The target is protein-L-isoaspartate carboxylmethyltransferase: MPFRTKELLEEWVAEFEPQTGGTIAIDVLRHDDGPGSDTGLIVVRLGRATTDVYLQPVRAGEACWEVHFNAREEHLVLDPAGVSELARELDKAVALCDFLAQKSADHIASH

The starting nanobody, numbered sequentially rather than by an antibody scheme: QVQLVESGGGLVQPGRSLRLSCAASGYKRIPIYMAWYRQAPGKQRELVASIIVDGNAYYADSVKGRFTISRDNGKNTVYLQMNSLKPEDTAVYYCNVEDNKYWGQGTQVTVSS

Structure prediction before any mutation:
Amino acid sequence: MPFRTKELLEEWVAEFEPQTGGTIAIDVLRHDDGPGSDTGLIVVRLGRATTDVYLQPVRAGEACWEVHFNAREEHLVLDPAGVSELARELDKAVALCDFLAQKSADHIASH
Amino acid sequence: QVQLVESGGGLVQPGRSLRLSCAASGYKRIPIYMAWYRQAPGKQRELVASIIVDGNAYYADSVKGRFTISRDNGKNTVYLQMNSLKPEDTAVYYCNVEDNKYWGQGTQVTVSS
Repeated sequence: MPFRTKELLEEWVAEFEPQTGGTIAIDVLRHDDGPGSDTGLIVVRLGRATTDVYLQPVRAGEACWEVHFNAREEHLVLDPAGVSELARELDKAVALCDFLAQKSADHIASH
Repeated sequence: QVQLVESGGGLVQPGRSLRLSCAASGYKRIPIYMAWYRQAPGKQRELVASIIVDGNAYYADSVKGRFTISRDNGKNTVYLQMNSLKPEDTAVYYCNVEDNKYWGQGTQVTVSS
């Protein structure tokens, strides 16, 4: 029934995590957007920014993924080291999106 | 230290309404995921509703159309408006933040004639 389960997304994240070098934290949260959708939500915890980001497919059941930056109440202020760390974290988020897109394309091809 | 404080439970007659709330204190970010679970005696804890930061909500089939989950991101608080309550809704209701990471102590809801 679900297109991708929370458990499947957890397996994909576990396969990806060695590529991070331990630089980002990735959680898969339980959330169901309705019939034929996913039952998991991927969240990336940015260590220096006070805003987490979450990943969703561009459209339900599709292979392409996009990153949603959580709304902020106040502007973000980082020193240069913090900006540098954020840049590294964002590079890993891009890599994760690309990885998820490939896994999703393979998943679609097999089902 | 993150602490979840639930309120709003009680004893009500069938067909009545209750509103539960849960405030997450000590959480330094706006939680992306907040949820309500419930556990009736002798049954497993089950997901009732969940809501992510953009307002997108999921409901268990047994409560769809009767319950509404909402959140106030300025207060890191999640609500459950429970309308048209049935005896089958009797349970301890638990607030959950970050999918099993943080749990409240639970609030009792009893629907009885």

All the structures and binding effects described here are computer predictions, not laboratory measurements.

Problem: The binder's Arg29 forms a salt bridge with target Asp52, and its Asp99 forms another with target Lys6. What happens when R29Q and D99G remove both charges?

Solution: The pair is predicted to be neutral, and the starting design stays. Gln29 hydrogen-bonds to target Asn70 and the Asp52 backbone, while the binder's neighboring backbone pairs with that of target Ala71, Glu73 and Glu74. These bonds may offset the lost salt bridges.

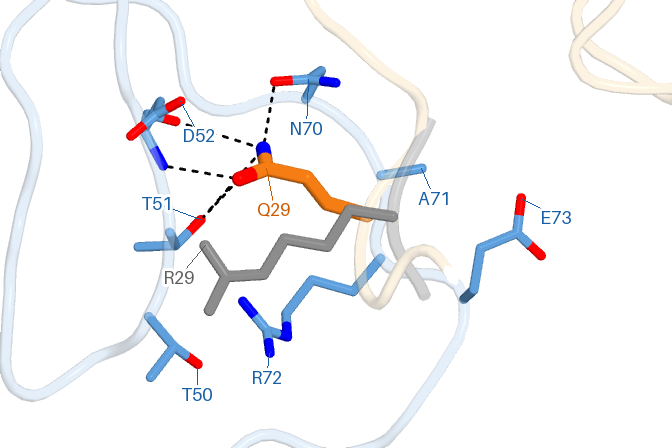
R29Q near target Asp52 and Asn70, with the old binder laid onto the new pose (old side chain gray, new one orange, target residues blue). In every panel, a dashed line is a polar contact in that particular model; the description keeps to bonds found in a majority of the models.

Problem: In the binder's CDR2 loop, Ile52 rests against target His31 and Leu41, Asn56 hydrogen-bonds to target Asp33, and Tyr58 touches target Asp32. How do I52N, N56Y and Y58R fare?

Solution: They are predicted to be harmful. The mutant has no reliable placement on the target, so its contacts offer no explanation, though losing the hydrophobic Ile52 may contribute.

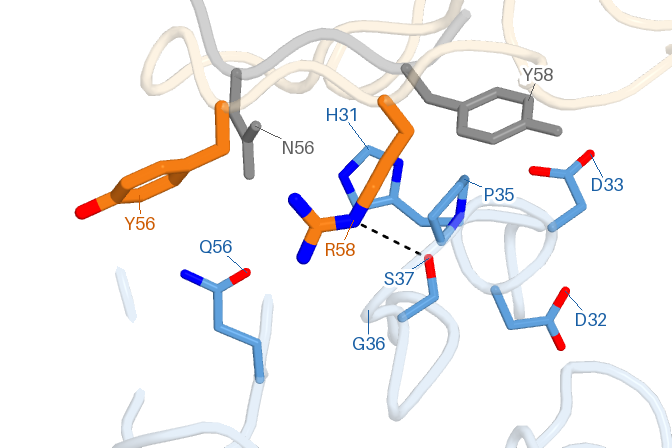
Y58R and N56Y beside target His31, Asp32 and Asp33.

Problem: N56S shortens the binder residue that bonds to target Asp33, while D99Q removes the charge facing target Lys6. What is their joint effect?

Solution: This mutant is predicted to destabilize the complex greatly. No clear binding arrangement emerges, and the cost cannot be assigned to either substitution.

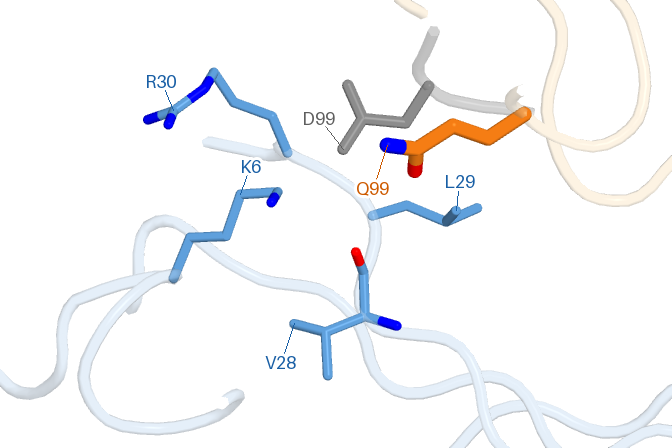
D99Q with target Lys6, Leu29 and Arg30.

Problem: Besides its salt bridge, binder Arg29 touches target Thr50 and bonds to the target's Leu46 backbone. Binder Ala57 has no consistent partner. What about R29F with A57V?

Solution: The combination is predicted to be deleterious, and its position on the target is uncertain. Phenylalanine cannot supply arginine's charge or hydrogen bonds, which is one plausible reason.

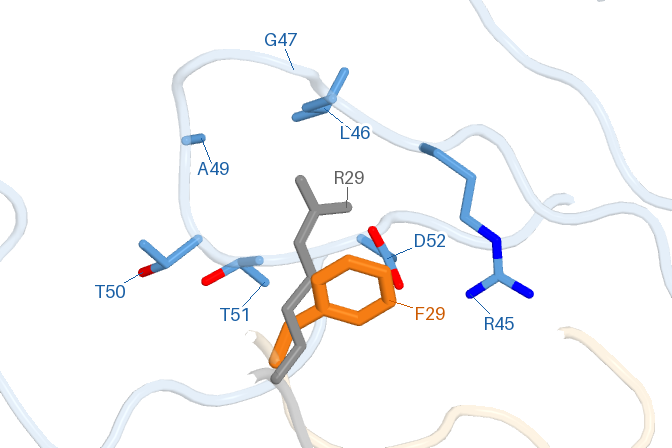
R29F near target Leu46, Thr50 and Asp52, with the mutant laid onto the earlier design's pose.

Problem: The backbone of binder Ile30 hydrogen-bonds to target Asn70, and binder Asp54 bonds to target Tyr54. What do I30V and D54L do?

Solution: Together they are predicted to destabilize the complex. There is no dependable structure to inspect, but a leucine side chain could not accept the hydrogen bond that aspartate does.

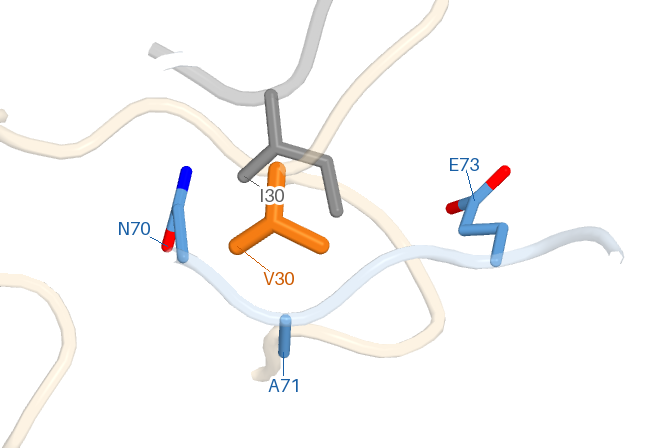
I30V next to target Asn70, Ala71 and Glu73.

Problem: Binder Tyr33 and Asp99 both lie against target Leu29 and Arg30, and binder Tyr58 meets target Asp32. How does the complex respond to Y33L, Y58K and D99M?

Solution: The trio is predicted to be highly beneficial, and it becomes the best design so far. Leu33 nestles among target Leu29, His31 and Leu41. Lys58 runs along target Asp32 and Asp33 and hydrogen-bonds to the backbone of target His31 and Asp38. Met99 touches target Lys6, Leu29 and Arg30, without the salt bridge. Leucine probably suits the hydrophobic patch and lysine the acidic loop, though no substitution is tested alone.

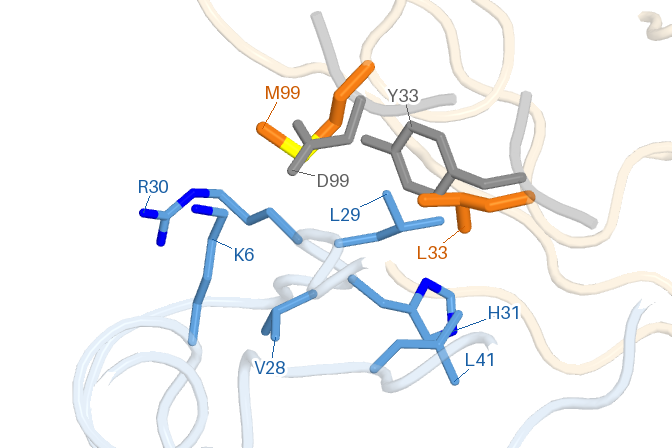
D99M and Y33L with target Lys6, Leu29, His31 and Leu41.

Problem: Binder Leu33 now sits on that patch, Met99 lies over target Leu29 and Arg30, and Asp54 still bonds to target Tyr54. What follows from L33Y, D54G and M99T?

Solution: This set is predicted to be harmful. The restored Tyr33 makes ample contact, including a bond to the target's Arg30 backbone, but Gly54 loses its partner and Thr99 shifts to target Asp27. Binder Arg29 also comes near the like-charged target Arg45. Those costs may outweigh what tyrosine adds.

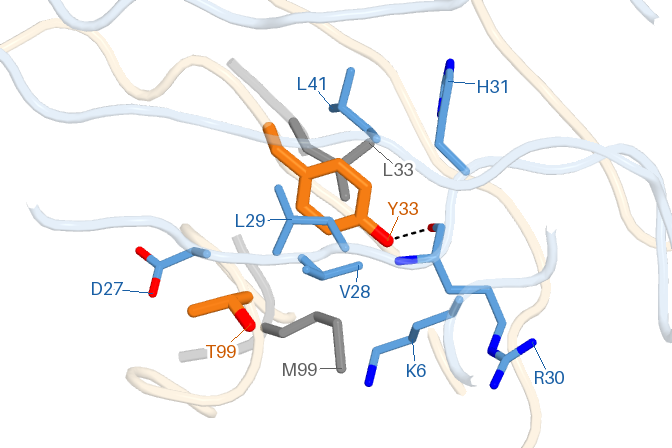
L33Y and M99T near target Asp27, Leu29 and Arg30.

Problem: L33S puts a small polar residue where the binder meets target Leu29 and Leu41, and K58L puts a hydrophobic one by target Asp32 and Asp33. What is the result?

Solution: The mutant is predicted to be severely deleterious and finds no convincing pose. A likely reading is that each new side chain is mismatched to the surface it would face.

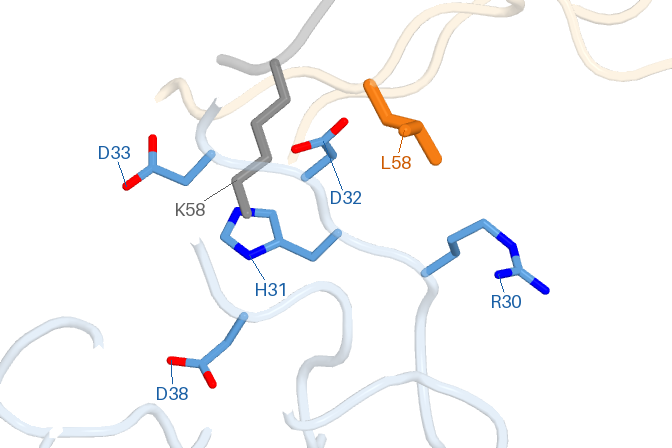
K58L beside target His31, Asp32, Asp33 and Asp38.

Problem: Binder Ile32 covers target Val43, Asp52, Tyr54 and Asn70, with binder Leu33 on the adjacent patch. Binder Tyr59 only grazes the target's acidic loop. How do I32P, L33P and Y59I fare?

Solution: They are predicted to destabilize the complex sharply, and no trustworthy interface remains. Consecutive prolines restrict the backbone and may distort the CDR1 loop that carries them.

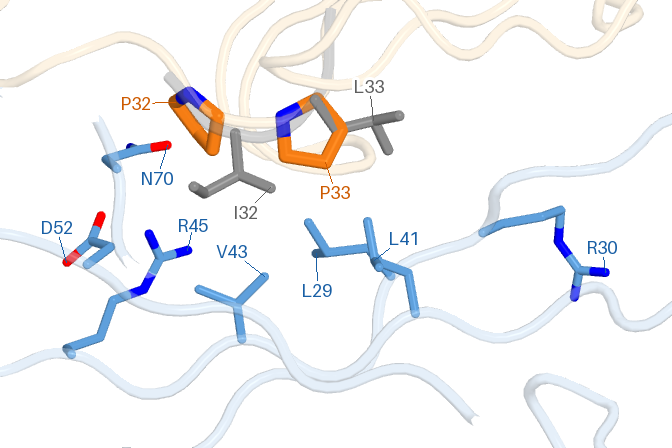
I32P and L33P near target Leu29, Leu41 and Val43, with the mutant laid onto the earlier design's pose.

Problem: Binder Arg29 pairs with target Asp52 and bonds to the backbone of target Leu46 and Thr50, while binder Leu33 touches target Leu29, His31 and Leu41. What if R29Y and L33F make both aromatic?

Solution: The change is predicted to be very harmful. Tyr29 still touches target Asp52, but the salt bridge and hydrogen bonds are gone. Phe33 misses target His31, and binder Lys58 lets go of target Asp38. The rings seem to fit less well than the side chains they replace.

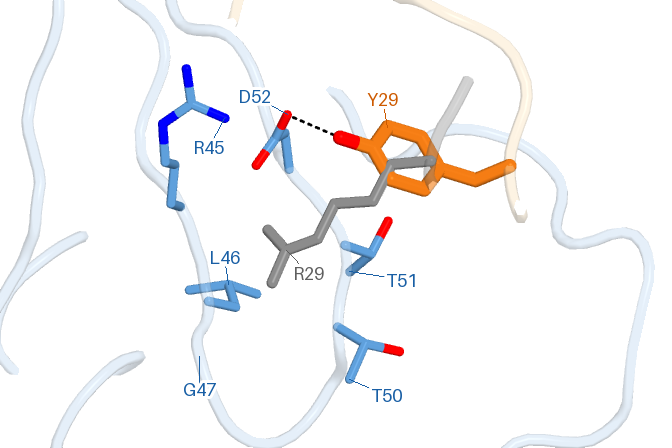
R29Y with target Leu46, Thr50 and Asp52.

Problem: Binder Arg29 and Ile32 both contact target Asp52, and Ile32 also rests on target Val43 and Tyr54. What comes of R29F with I32L?

Solution: A strongly deleterious effect is predicted. Phe29 touches only target Thr50, and Leu32 keeps target Val43 and Tyr54 but loses Asp52 and Asn70. Binder Leu33 and Ile52 both lift off target Leu41, suggesting that the disturbance spreads.

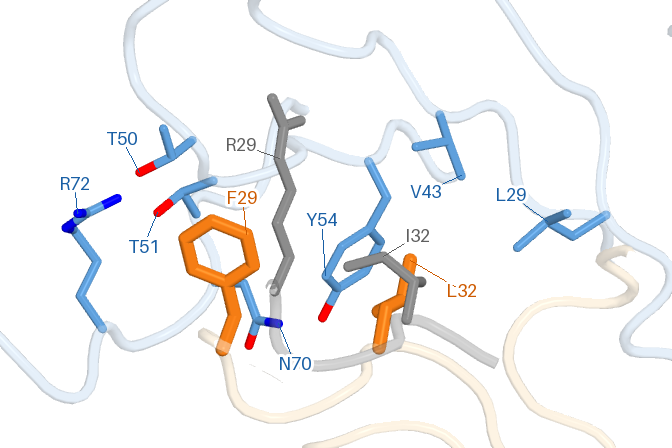
I32L and R29F near target Val43, Thr50 and Tyr54.

Problem: Binder Tyr59 brushes target Asp32 and Asp33, and binder Met99 leans on target Lys6, Leu29 and Arg30. What happens when Y59N and M99G shrink both?

Solution: The pair is predicted to stabilize the complex, and both substitutions join the best design so far. Asn59 stays in light contact with the acidic loop, Gly99 has no lasting contact, and binder Arg29 picks up target Thr51. The contacts do not really explain the gain, but the methionine appears dispensable.

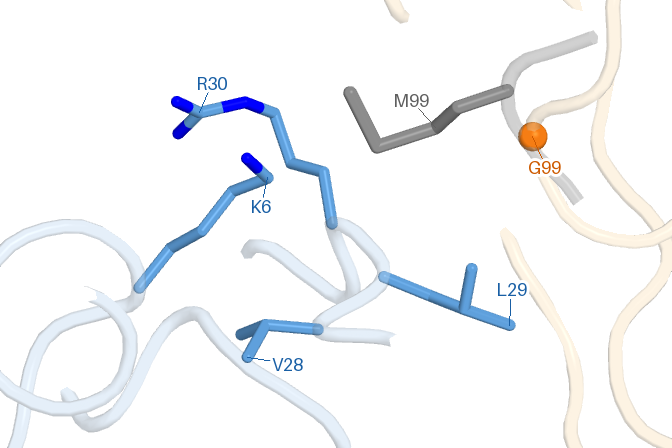
M99G with target Lys6, Leu29 and Arg30.

Problem: Binder Ile52 fits against target His31, Leu41 and Tyr54, while binder Lys58 holds the target's Asp38 backbone. How do I52L and K58Y perform?

Solution: They are predicted to be highly harmful. Leu52 loses target His31, Tyr58 reaches only target Asp32, and binder Lys64 gives up a bond to the backbone of target Asp33. A looser hold on the acidic loop is the probable cause.

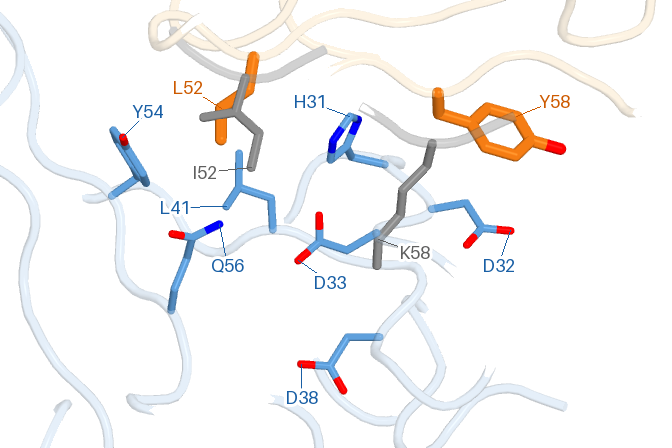
I52L and K58Y among target His31, Asp32, Asp38 and Leu41.

Problem: Binder Ile32 spans target Val43, Asp52, Tyr54 and Asn70, and binder Lys58 and Asn59 face the acidic loop. What do I32V, K58Y and N59Y bring?

Solution: This mutant is predicted to destabilize the complex substantially. Val32 no longer reaches target Asp52 or Asn70, Tyr58 keeps only target Asp32, and Tyr59 has no regular partner. Thinner contact in both regions could account for the result.

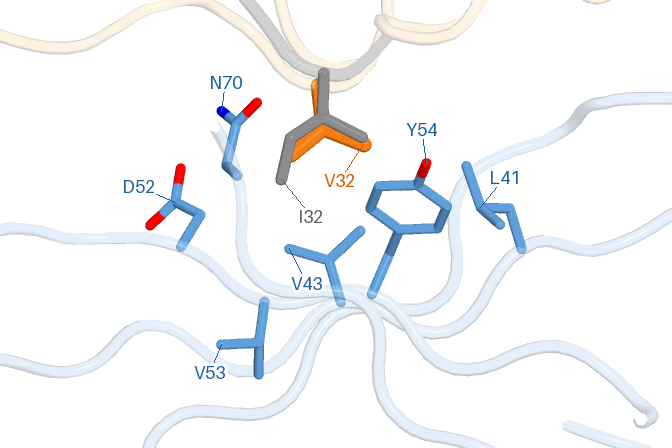
I32V with target Val43, Asp52, Tyr54 and Asn70.

Problem: R29V replaces the binder's salt bridge partner for target Asp52, and I32H replaces its residue over target Val43 and Tyr54. Where does that leave the complex?

Solution: The substitutions are predicted to be very deleterious, with no well-defined pose. Valine cannot form the salt bridge, and histidine's polar ring may sit poorly where isoleucine fits.

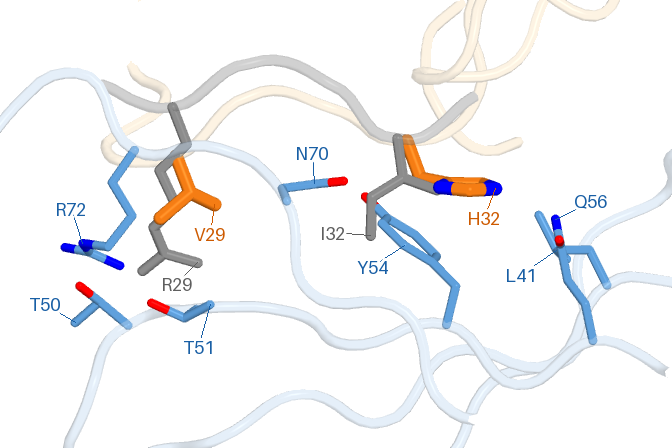
I32H and R29V near target Thr50, Tyr54 and Asn70.

Problem: Binder Asp54 now only skims target Tyr54 and Gln56. What if D54G accompanies I32V, over target Val43, and K58Y, at the acidic loop?

Solution: Considerable harm is predicted. Val32 and Tyr58 lose the same contacts as before, while Gly54 remains marginal. Hydrogen bonds from binder Ile30 to target Asn70 and from binder Asn56 to target His31 also disappear. The repeated pattern casts suspicion on I32V and K58Y without separating them.

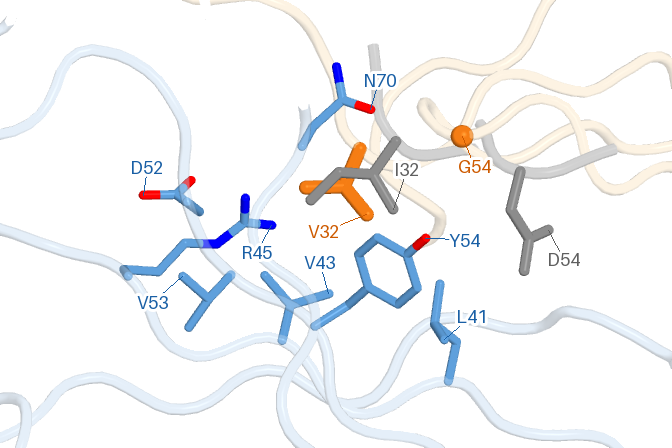
I32V and D54G beside target Val43, Tyr54 and Asn70.

Problem: Binder Arg29 engages target Thr50, Thr51 and Asp52, and binder Ile52 covers target His31, Leu41 and Tyr54. How do the polar replacements R29T and I52N fare?

Solution: They are predicted to destabilize the complex markedly. Thr29 retains only target Thr51, and Asn52 makes just glancing contact with target His31 and Gln56. Losing a salt bridge and hydrophobic packing together probably explains it.

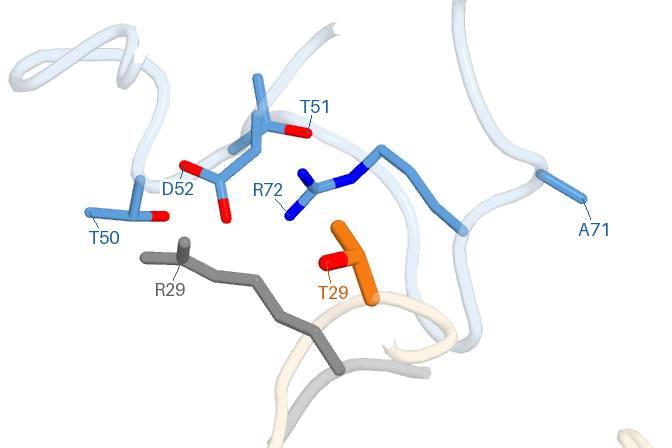
R29T with target Thr50, Thr51 and Asp52.

Problem: Binder Val53 rests on target Tyr54, whereas binder Asn100 has no persistent contact. What is the effect of V53S and N100S?

Solution: The pair is predicted to be helpful, making this the best design so far. Ser53 hydrogen-bonds to target Asn70, and binder Ile30 settles against target Ala71 and Glu73, although binder Arg29 loses target Thr51. Ser100 still has no partner, so the new hydrogen bond is a plausible, if unproven, explanation.

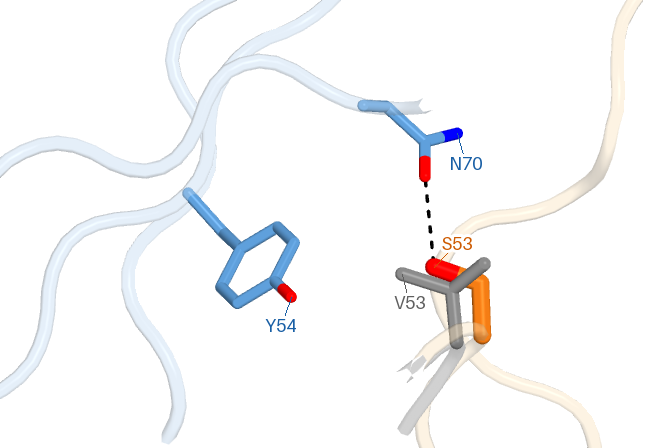
V53S next to target Tyr54 and Asn70.

Problem: Binder Glu98 touches target Leu29 and forms a salt bridge with target Arg45, but also lies near the like-charged target Asp52. What happens when E98I is combined with I52L, at the contact with target His31 and Leu41?

Solution: The mutant is predicted to be strongly deleterious and cannot be placed with confidence. The salt bridge may be worth more than the repulsion costs, but I52L could also be responsible.

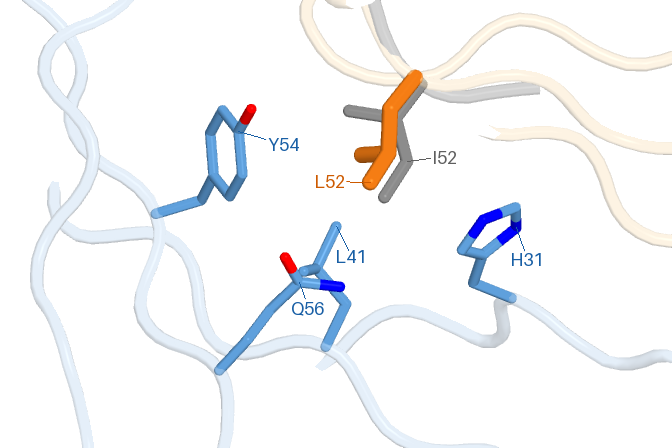
I52L with target His31, Leu41 and Tyr54.

The best design overall carries Y33L, V53S, Y58K, Y59N, D99G and N100S, and is predicted to form a far more favorable complex than the start, with a confidently modelled interface: QVQLVESGGGLVQPGRSLRLSCAASGYKRIPILMAWYRQAPGKQRELVASIISDGNAKNADSVKGRFTISRDNGKNTVYLQMNSLKPEDTAVYYCNVEGSKYWGQGTQVTVSS

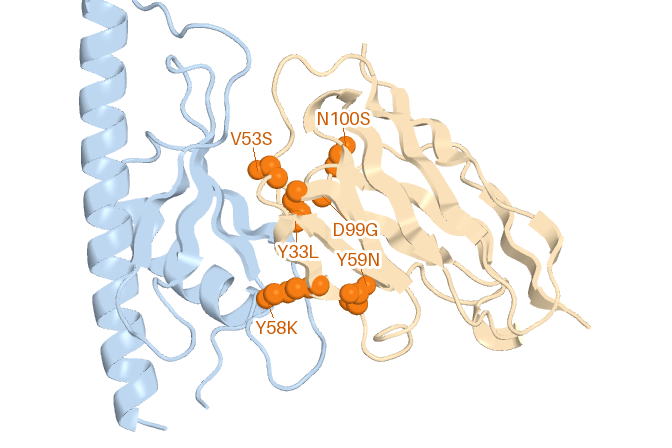
The whole final complex, with the target pale blue, the binder pale orange and the side chains that differ from the start as orange spheres.

For this target, the predictions favor a hydrophobic center of aliphatic side chains. The binder's Ile32 belongs over target Val43 and Tyr54, its Leu33 by target Leu29 and Leu41, and its Ile52 against target His31, Leu41 and Tyr54. Shape seems to matter, since even mutants with Leu or Val at 32, or Leu at 52, fare poorly.

Around that center, they favor complementary charges and hydrogen bonds: binder Arg29 for target Asp52, Glu98 for target Arg45, Ser53 for target Asn70, and Lys58 and the framework's Lys64 for the target's acidic loop. Binder position 99 needs no side chain.

They argue against prolines at binder positions 32 and 33, asparagine at 52, tyrosine or leucine at 58, and aromatic or short side chains at 29, where only glutamine appears in a harmless mutant. Because every mutant combines substitutions, each of these preferences remains an inference.